A binder to this DUF4412 domain-containing protein faced a surface of mixed chemistry, with aromatic, aliphatic and proline residues lying among charged groups and exposed backbone. Covering nonpolar surface is generally favorable, but a polar group that loses its water needs a new partner.

Target sequence: MLLSSSAEMVEDLTYKQWQVFPKGTVVVRQTITQNAKVPRPTISHTTLKLLDKTDEFLVIEEQTRTERSNGETVQNEPMTFRYPRRIPLPPNIRKEDWGKPQGIQKEGTEDVEVLGKTYRCRFFKYTSSTEAGEMLSTIWISPEIPGGLVKSHSYVPNADETTTIELTQITIPK

Starting binder, 66 residues: KIIDVVYKDQLPKSIRKELEKRFGKDVDRLSIFPSDDKDPKKKIVKVYVSNPFGDSFVLKIKYEDD

Predicted complex (target, then binder):
Amino acid sequence: MLLSSSAEMVEDLTYKQWQVFPKGTVVVRQTITQNAKVPRPTISHTTLKLLDKTDEFLVIEEQTRTERSNGETVQNEPMTFRYPRRIPLPPNIRKEDWGKPQGIQKEGTEDVEVLGKTYRCRFFKYTSSTEAGEMLSTIWISPEIPGGLVKSHSYVPNADETTTIELTQITIPK
Amino acid sequence: KIIDVVYKDQLPKSIRKELEKRFGKDVDRLSIFPSDDKDPKKKIVKVYVSNPFGDSFVLKIKYEDD
Repeated sequence: MLLSSSAEMVEDLTYKQWQVFPKGTVVVRQTITQNAKVPRPTISHTTLKLLDKTDEFLVIEEQTRTERSNGETVQNEPMTFRYPRRIPLPPNIRKEDWGKPQGIQKEGTEDVEVLGKTYRCRFFKYTSSTEAGEMLSTIWISPEIPGGLVKSHSYVPNADETTTIELTQITIPK
Repeated sequence: KIIDVVYKDQLPKSIRKELEKRFGKDVDRLSIFPSDDKDPKKKIVKVYVSNPFGDSFVLKIKYEDD
């Protein structure tokens, strides 16, 4: 058994994705989940706000409002999370793979229009496992977008379920 | 009421195994926020999970004493 406290350090991905933006930066993400067994999608809006930024950590407030497929609207309490700047590299991940999903089948760059502006994005097409089986995902990321995530699409064939995430608001204070 | 992140290796073994079961190898990239919201009779704890590549969500996890 190897017990080691000595680890290679990497920058936390959330810290990295938010650190260049000023306090008060807000993004709103819209998540739409569609399943063939229900007639209406579930639609969520998640508001993420950068409350504090130091050389050692970030503080992000997150609040989600959801319209369920049955028409009910649920709004969660705001939650506040602190992310450290540096964390140990997880032992099963190479440093060059930090910042990428596992199971990559294809990657590249392409332009994506977001809220009337065009961003050069890296994309990753990858597979992962869920309780319902394999999930096929594409994510688009850009360092110009607070939080990094530009959009995503995933599909679970066994559930015939799609999930998309898009941005509906980006607010960067001066 | 700021909640600090905890990574997989810092979690109790039963919670870590349940997350590994649900997320497989992706668990190493998740940010996990434990809560004080436990039901000790049913041995259920709420865990908030942030995924830098996708959605965040709340899980109810049945745990065992380590």

All structures and binding outcomes described here were computed, and experiments might tell a different story. Every replacement was made in the binder, and each mutant was compared with the best design so far.

With I3Y/R29Q/P52F/D55P, predicted binding was improved over the starting design. Where the loop proline at 52 had touched only target L13, the larger phenylalanine also reached Q17 and I141. Binder Y3 kept the backbone hydrogen bonds to target T80 and R82 and added contact with M79. Binder Q29 hydrogen-bonded to the target backbone at K100 and Q102, whereas arginine had used D97 and K100, and position 55 gave up its hydrogen bond to target T31. Greater nonpolar burial may explain the gain, although no single replacement could be credited. All four were carried forward.

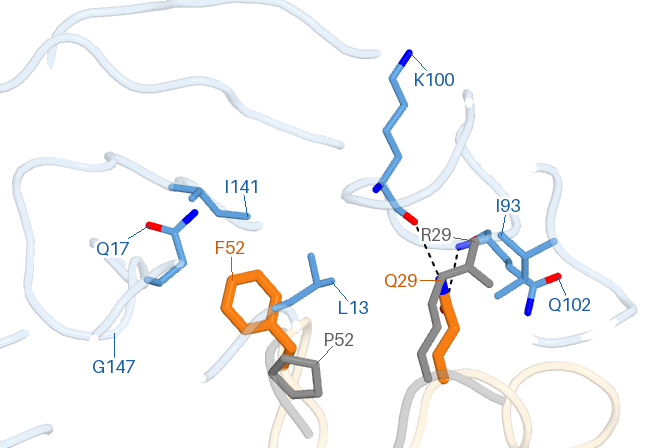
R29Q and P52F near target L13, Q17, K100, Q102 and I141, with old side chains gray, new ones orange and target residues blue. In every panel, a dashed line is a polar contact in that particular model; a bond that most other predictions lack is treated as absent in the text.

K25P/F33I was expected to be a weaker binder. On the binder's first strand, F33 had rested against target F81 and Y83, but isoleucine reached only F81. Proline, in the second helix, lost the backbone hydrogen bond from position 25 to target Q102. Either loss could have mattered.

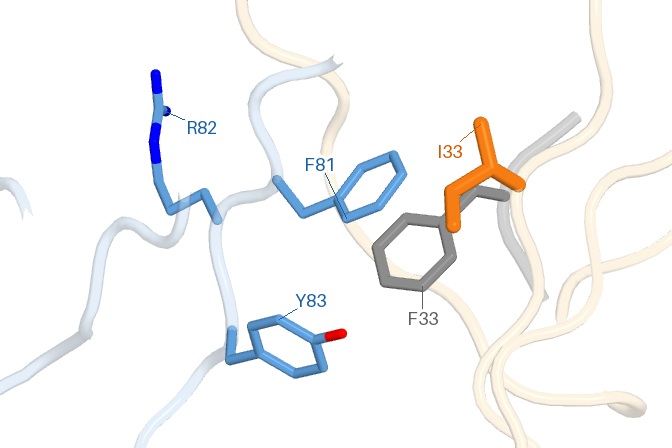
F33I beside target F81, R82 and Y83.

D4K/D28E reduced predicted binding. Binder D4 had formed a salt bridge with target R82, and lysine put a positive charge beside that arginine instead. Binder E28 kept a hydrogen bond to target N92 and added packing against P90 and I93, so the charge reversal seemed the likelier cause.

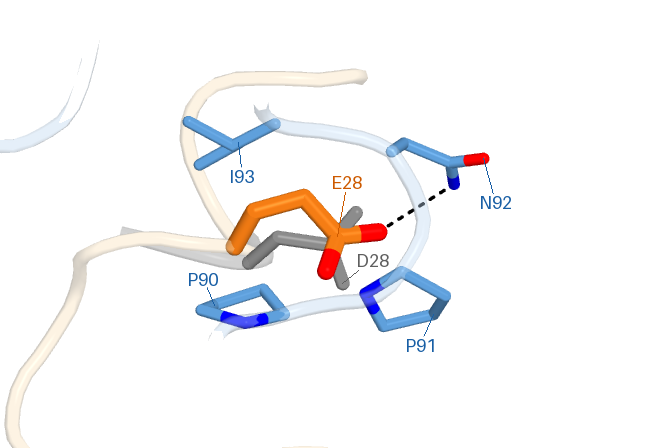
D28E beside the target loop from P90 to I93.

Predicted binding also fell with K25L/D28S. Position 25 lost its backbone hydrogen bond to target Q102, while the short serine at 28 touched target P90 but lacked aspartate's hydrogen bond to N92. The second helix was probably less well anchored as a result.

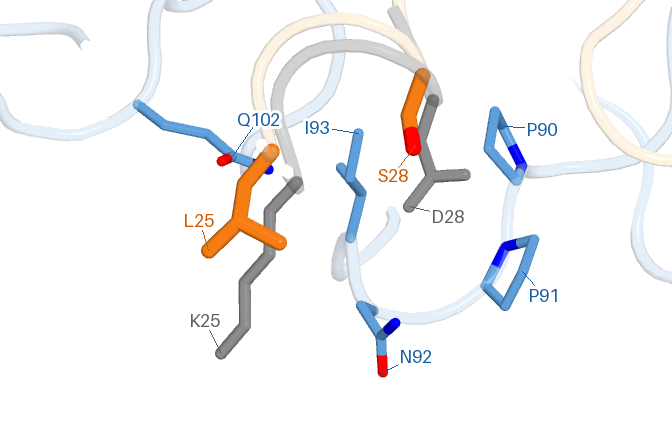
D28S and K25L with target P90, N92 and Q102.

For K1P/F53K, predicted binding was greatly reduced. Binder F53 had nestled among target L13, G99, K100, P101, I139 and I141, with a backbone hydrogen bond to Y126. Lysine lay against only P101 and Y126, and the binder shifted on the target. Position 1 merely grazed target T80 before and after, which suggested that the damage came from exchanging a ring for a charge in largely nonpolar surroundings.

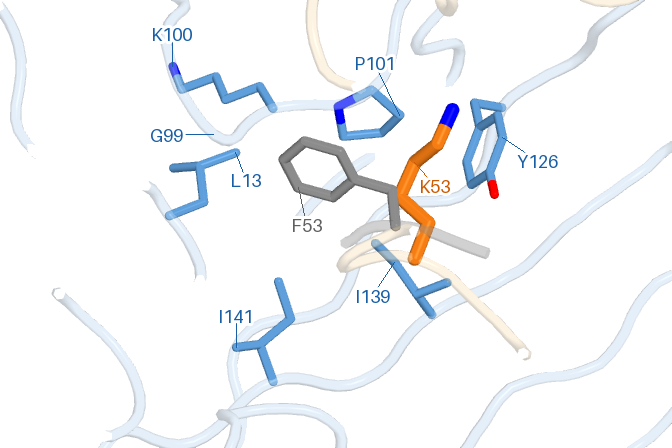
F53K among target L13, P101, Y126, I139 and I141.

Y3I/D26N/Q29D/Y48N was expected to be a much weaker binder. It could not be placed reliably on the target, so its new contacts were unknown. Both binder tyrosines had covered target M79 and F81, and Y48 had hydrogen-bonded to target E62. Removing the rings together, while putting a negative charge at 29 near the target backbone, may have disturbed too much at once.

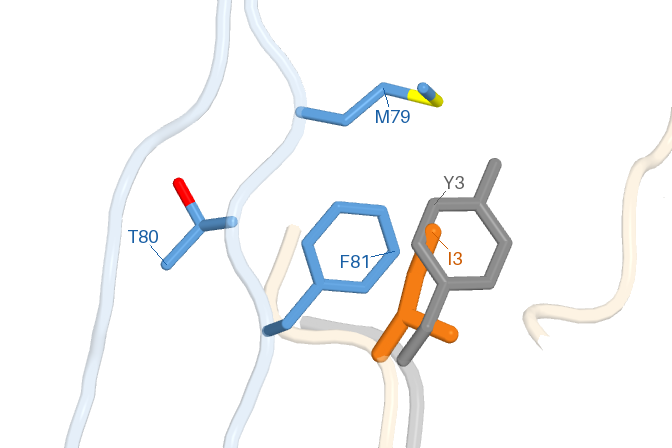
Y3I with target M79, T80 and F81.

Y3F/Y48F left predicted binding essentially unchanged and was not kept. Both rings still lay against target F81, although position 3 lost contact with target M79 and position 48 lost its hydrogen bond to target E62. The hydroxyl groups therefore appeared dispensable, perhaps because a surface hydrogen bond competes with water.

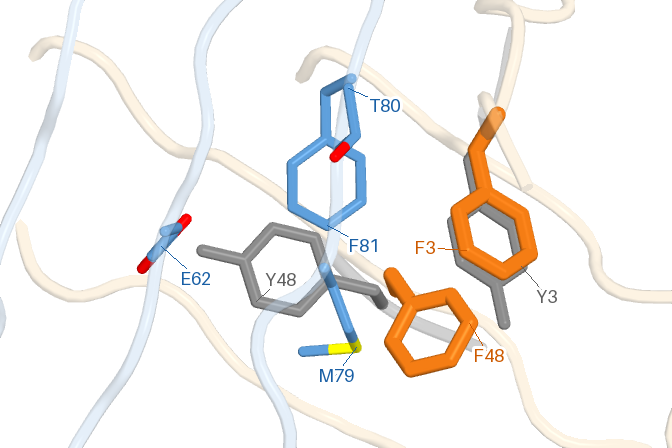
Y3F and Y48F near target E62, M79 and F81.

D4Q/Q10F/D26T/F33V sharply reduced predicted binding. Binder Q4 traded the salt bridge with target R82 for a hydrogen bond to its backbone. Valine at 33 fell short of target Y83, which also lost its hydrogen bond with binder S50. A new hydrogen bond from binder T26 to the backbone of target S129 evidently did not compensate, and binder F10 found no lasting partner.

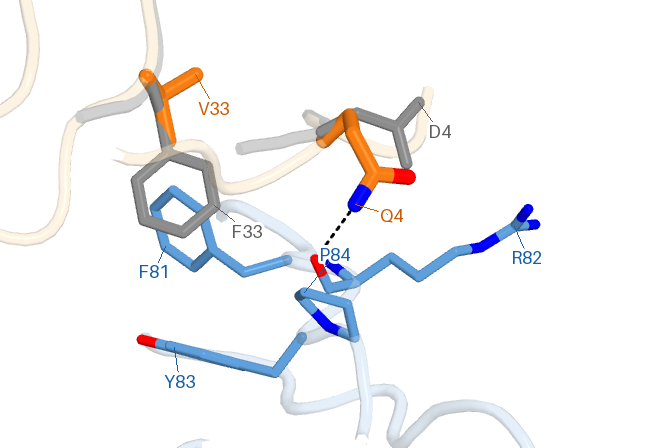
F33V and D4Q along the target strand from F81 to P84.

A much weaker binder was also expected from R22V/D28N/F33E/F53Y. Glutamate at 33 lost touch with the target's aromatic pair, F81 and Y83, and binder N28 lacked the hydrogen bond to target N92. Tyrosine at 53 still met target I139 and I141 and hydrogen-bonded to the backbone of G99, but it left L13 and P101 as the binder moved. Even an added hydroxyl might be awkward there, though the accompanying replacements prevented a firm conclusion.

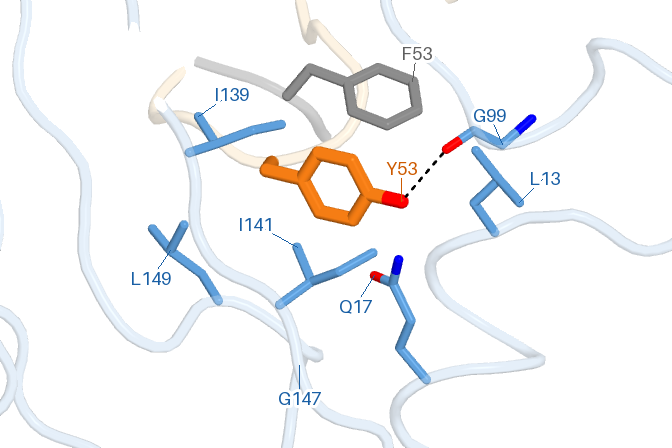
F53Y among target L13, G99, I139, I141 and L149.

With D26S/D28R/F33E/F53I, predicted binding was again greatly reduced. Binder E33 made no lasting contact, and isoleucine at 53 exchanged all the ring's partners for target L149 in a displaced complex. Binder R28 hydrogen-bonded to target Q102, but this apparently could not offset the loss of both phenylalanines.

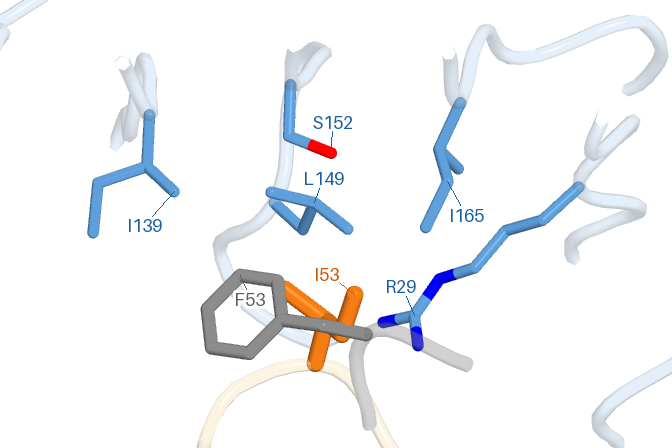
F53I near target I139, L149 and I165, with the old binder laid onto the new pose.

D9N/F23Y/K25R/Q29N lowered predicted binding. Asparagine is one methylene shorter than glutamine, and at 29 it no longer hydrogen-bonded to the backbone of target K100 and Q102. Binder R25 preserved its backbone bond to target Q102, and positions 9 and 23 had little contact before or after, so lost reach at 29 was the simplest explanation.

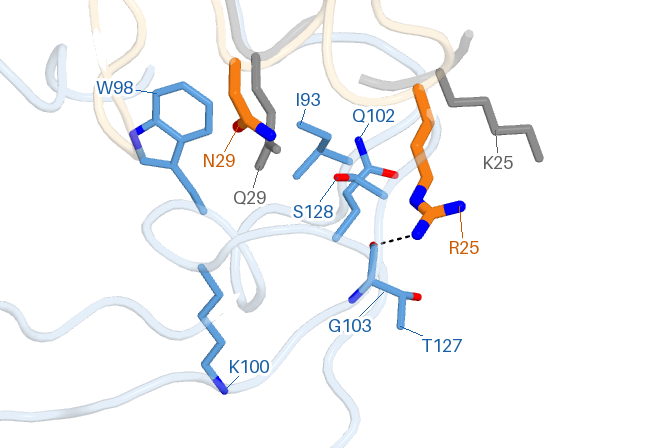
Q29N and K25R near target I93, W98, K100 and Q102.

I2A/D4N/F23L/F53L was expected to bind far more weakly. Leucine at 53 touched target L13, Q17 and I141, but missed I139, Y126 and the stretch from G99 to P101. Meanwhile, target R82 lost both its packing against binder I2 and its salt bridge with binder D4. Losses in both regions probably contributed.

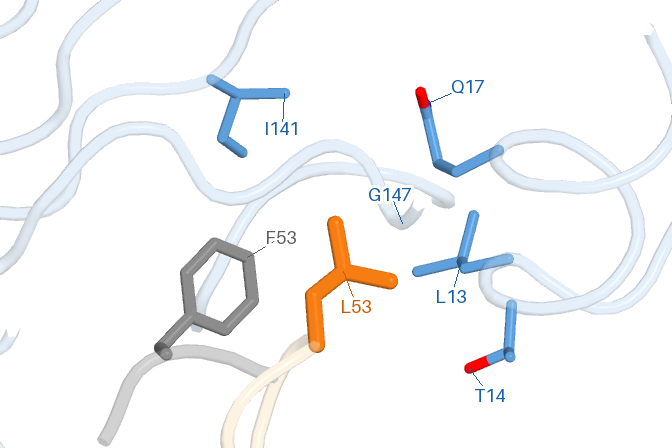
F53L near target L13, Q17 and I141, with the old binder superposed on the new pose.

S31M/V58L was expected to be a stronger binder. On the binder's first strand, serine had only brushed the target, whereas methionine lay against target Y83 and P84. On the third strand, leucine reached target M79, which valine had not. The longer nonpolar side chains plausibly filled unused space, outweighing the hydrogen bonds lost between binder K25 and target Q102 and between binder Q29 and target K100. This mutant became the best design so far.

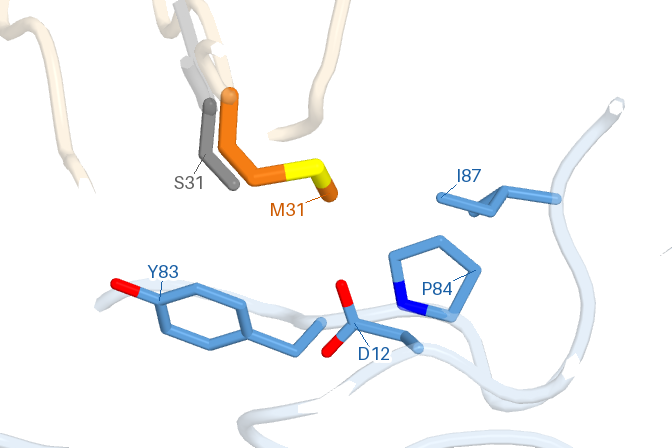
S31M beside target D12, Y83, P84 and I87.

On that new background, S50A/F53L greatly reduced predicted binding. Alanine lacked the hydroxyl through which binder S50 had bonded to target Y83. Leucine at 53 met only target L13 and Q17, and the binder shifted. Binder F52 picked up target G99 and K100, but seemingly could not stand in for its neighbor.

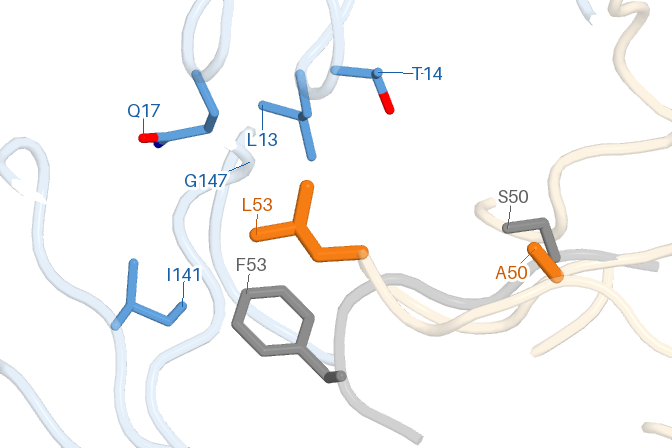
F53L and S50A with target L13, Q17 and I141, the old binder overlaid on the new pose.

Predicted binding dropped steeply with R22K/F33R. Lysine at 22 preserved the salt bridge to target E131, making position 33 the likelier cause. Arginine there kept contact with target F81 and formed a salt bridge with E62, but lost Y83, while binder V5 and M31 both came away from target P84. The new ion pair appeared a poor exchange for that packing.

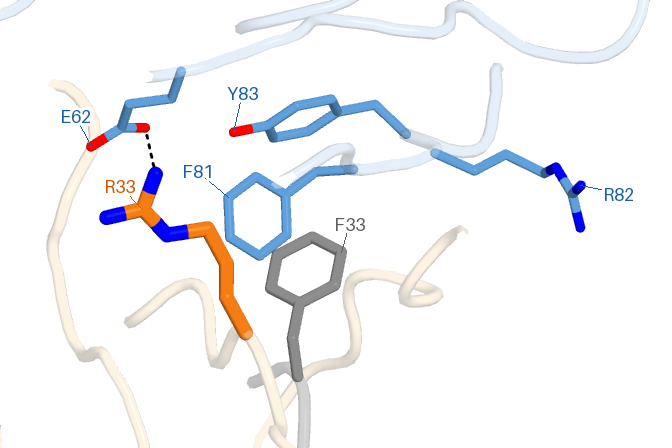
F33R with target E62, F81 and Y83.

R22K/F53L was likewise expected to be a much weaker binder. The salt bridge to target E131 again survived, but leucine at 53 only skimmed target I139, G147 and L149, and the binder changed position. With so conservative a partner replacement, the result suggested that hydrophobicity alone was insufficient at 53 and that the ring's size and flat shape mattered.

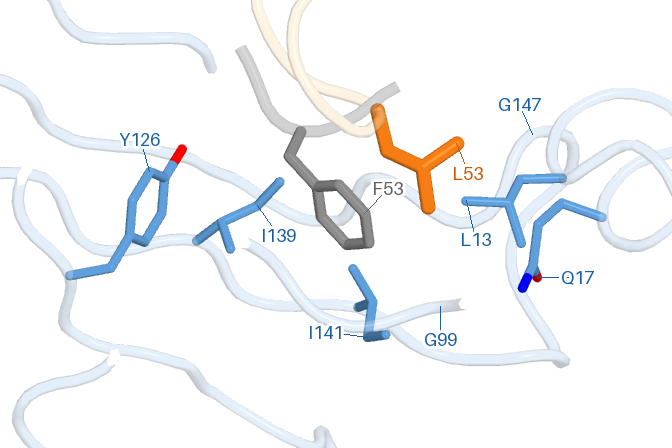
F53L among target L13, Y126, I139, G147 and L149.

The best design overall carried I3Y/R29Q/S31M/P52F/D55P/V58L. Its predicted binding was greatly improved over the start, and its interface was modelled with confidence.

Final sequence: KIYDVVYKDQLPKSIRKELEKRFGKDVDQLMIFPSDDKDPKKKIVKVYVSNFFGPSFLLKIKYEDD

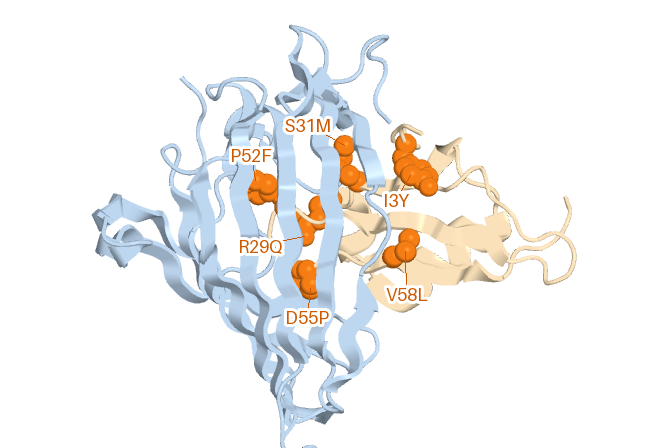
The whole final complex, with the target pale blue, the binder pale orange and side chains that differ from the start as orange spheres.

Taken together, the predictions favored nonpolar cover over two regions of the target. Around target L13, I139 and I141, they favored phenylalanines at binder positions 52 and 53. Along the target strand from M79 to P84, they favored phenylalanine at 33, tyrosine or phenylalanine at 3 and 48, and methionine at 31 together with leucine at 58. Polar support came from backbone pairing at 3, aspartate at 4 facing target R82, a positive charge at 22 facing target E131, and serine at 50 facing target Y83. Glutamine appeared preferable to shorter side chains at 29.

Because replacements always came in groups, these assignments remained inferences. The clearest things to avoid were replacing binder F33 or F53, whether with aliphatic or charged side chains, and giving up the salt bridge at position 4, since every mutant that did so had reduced predicted binding.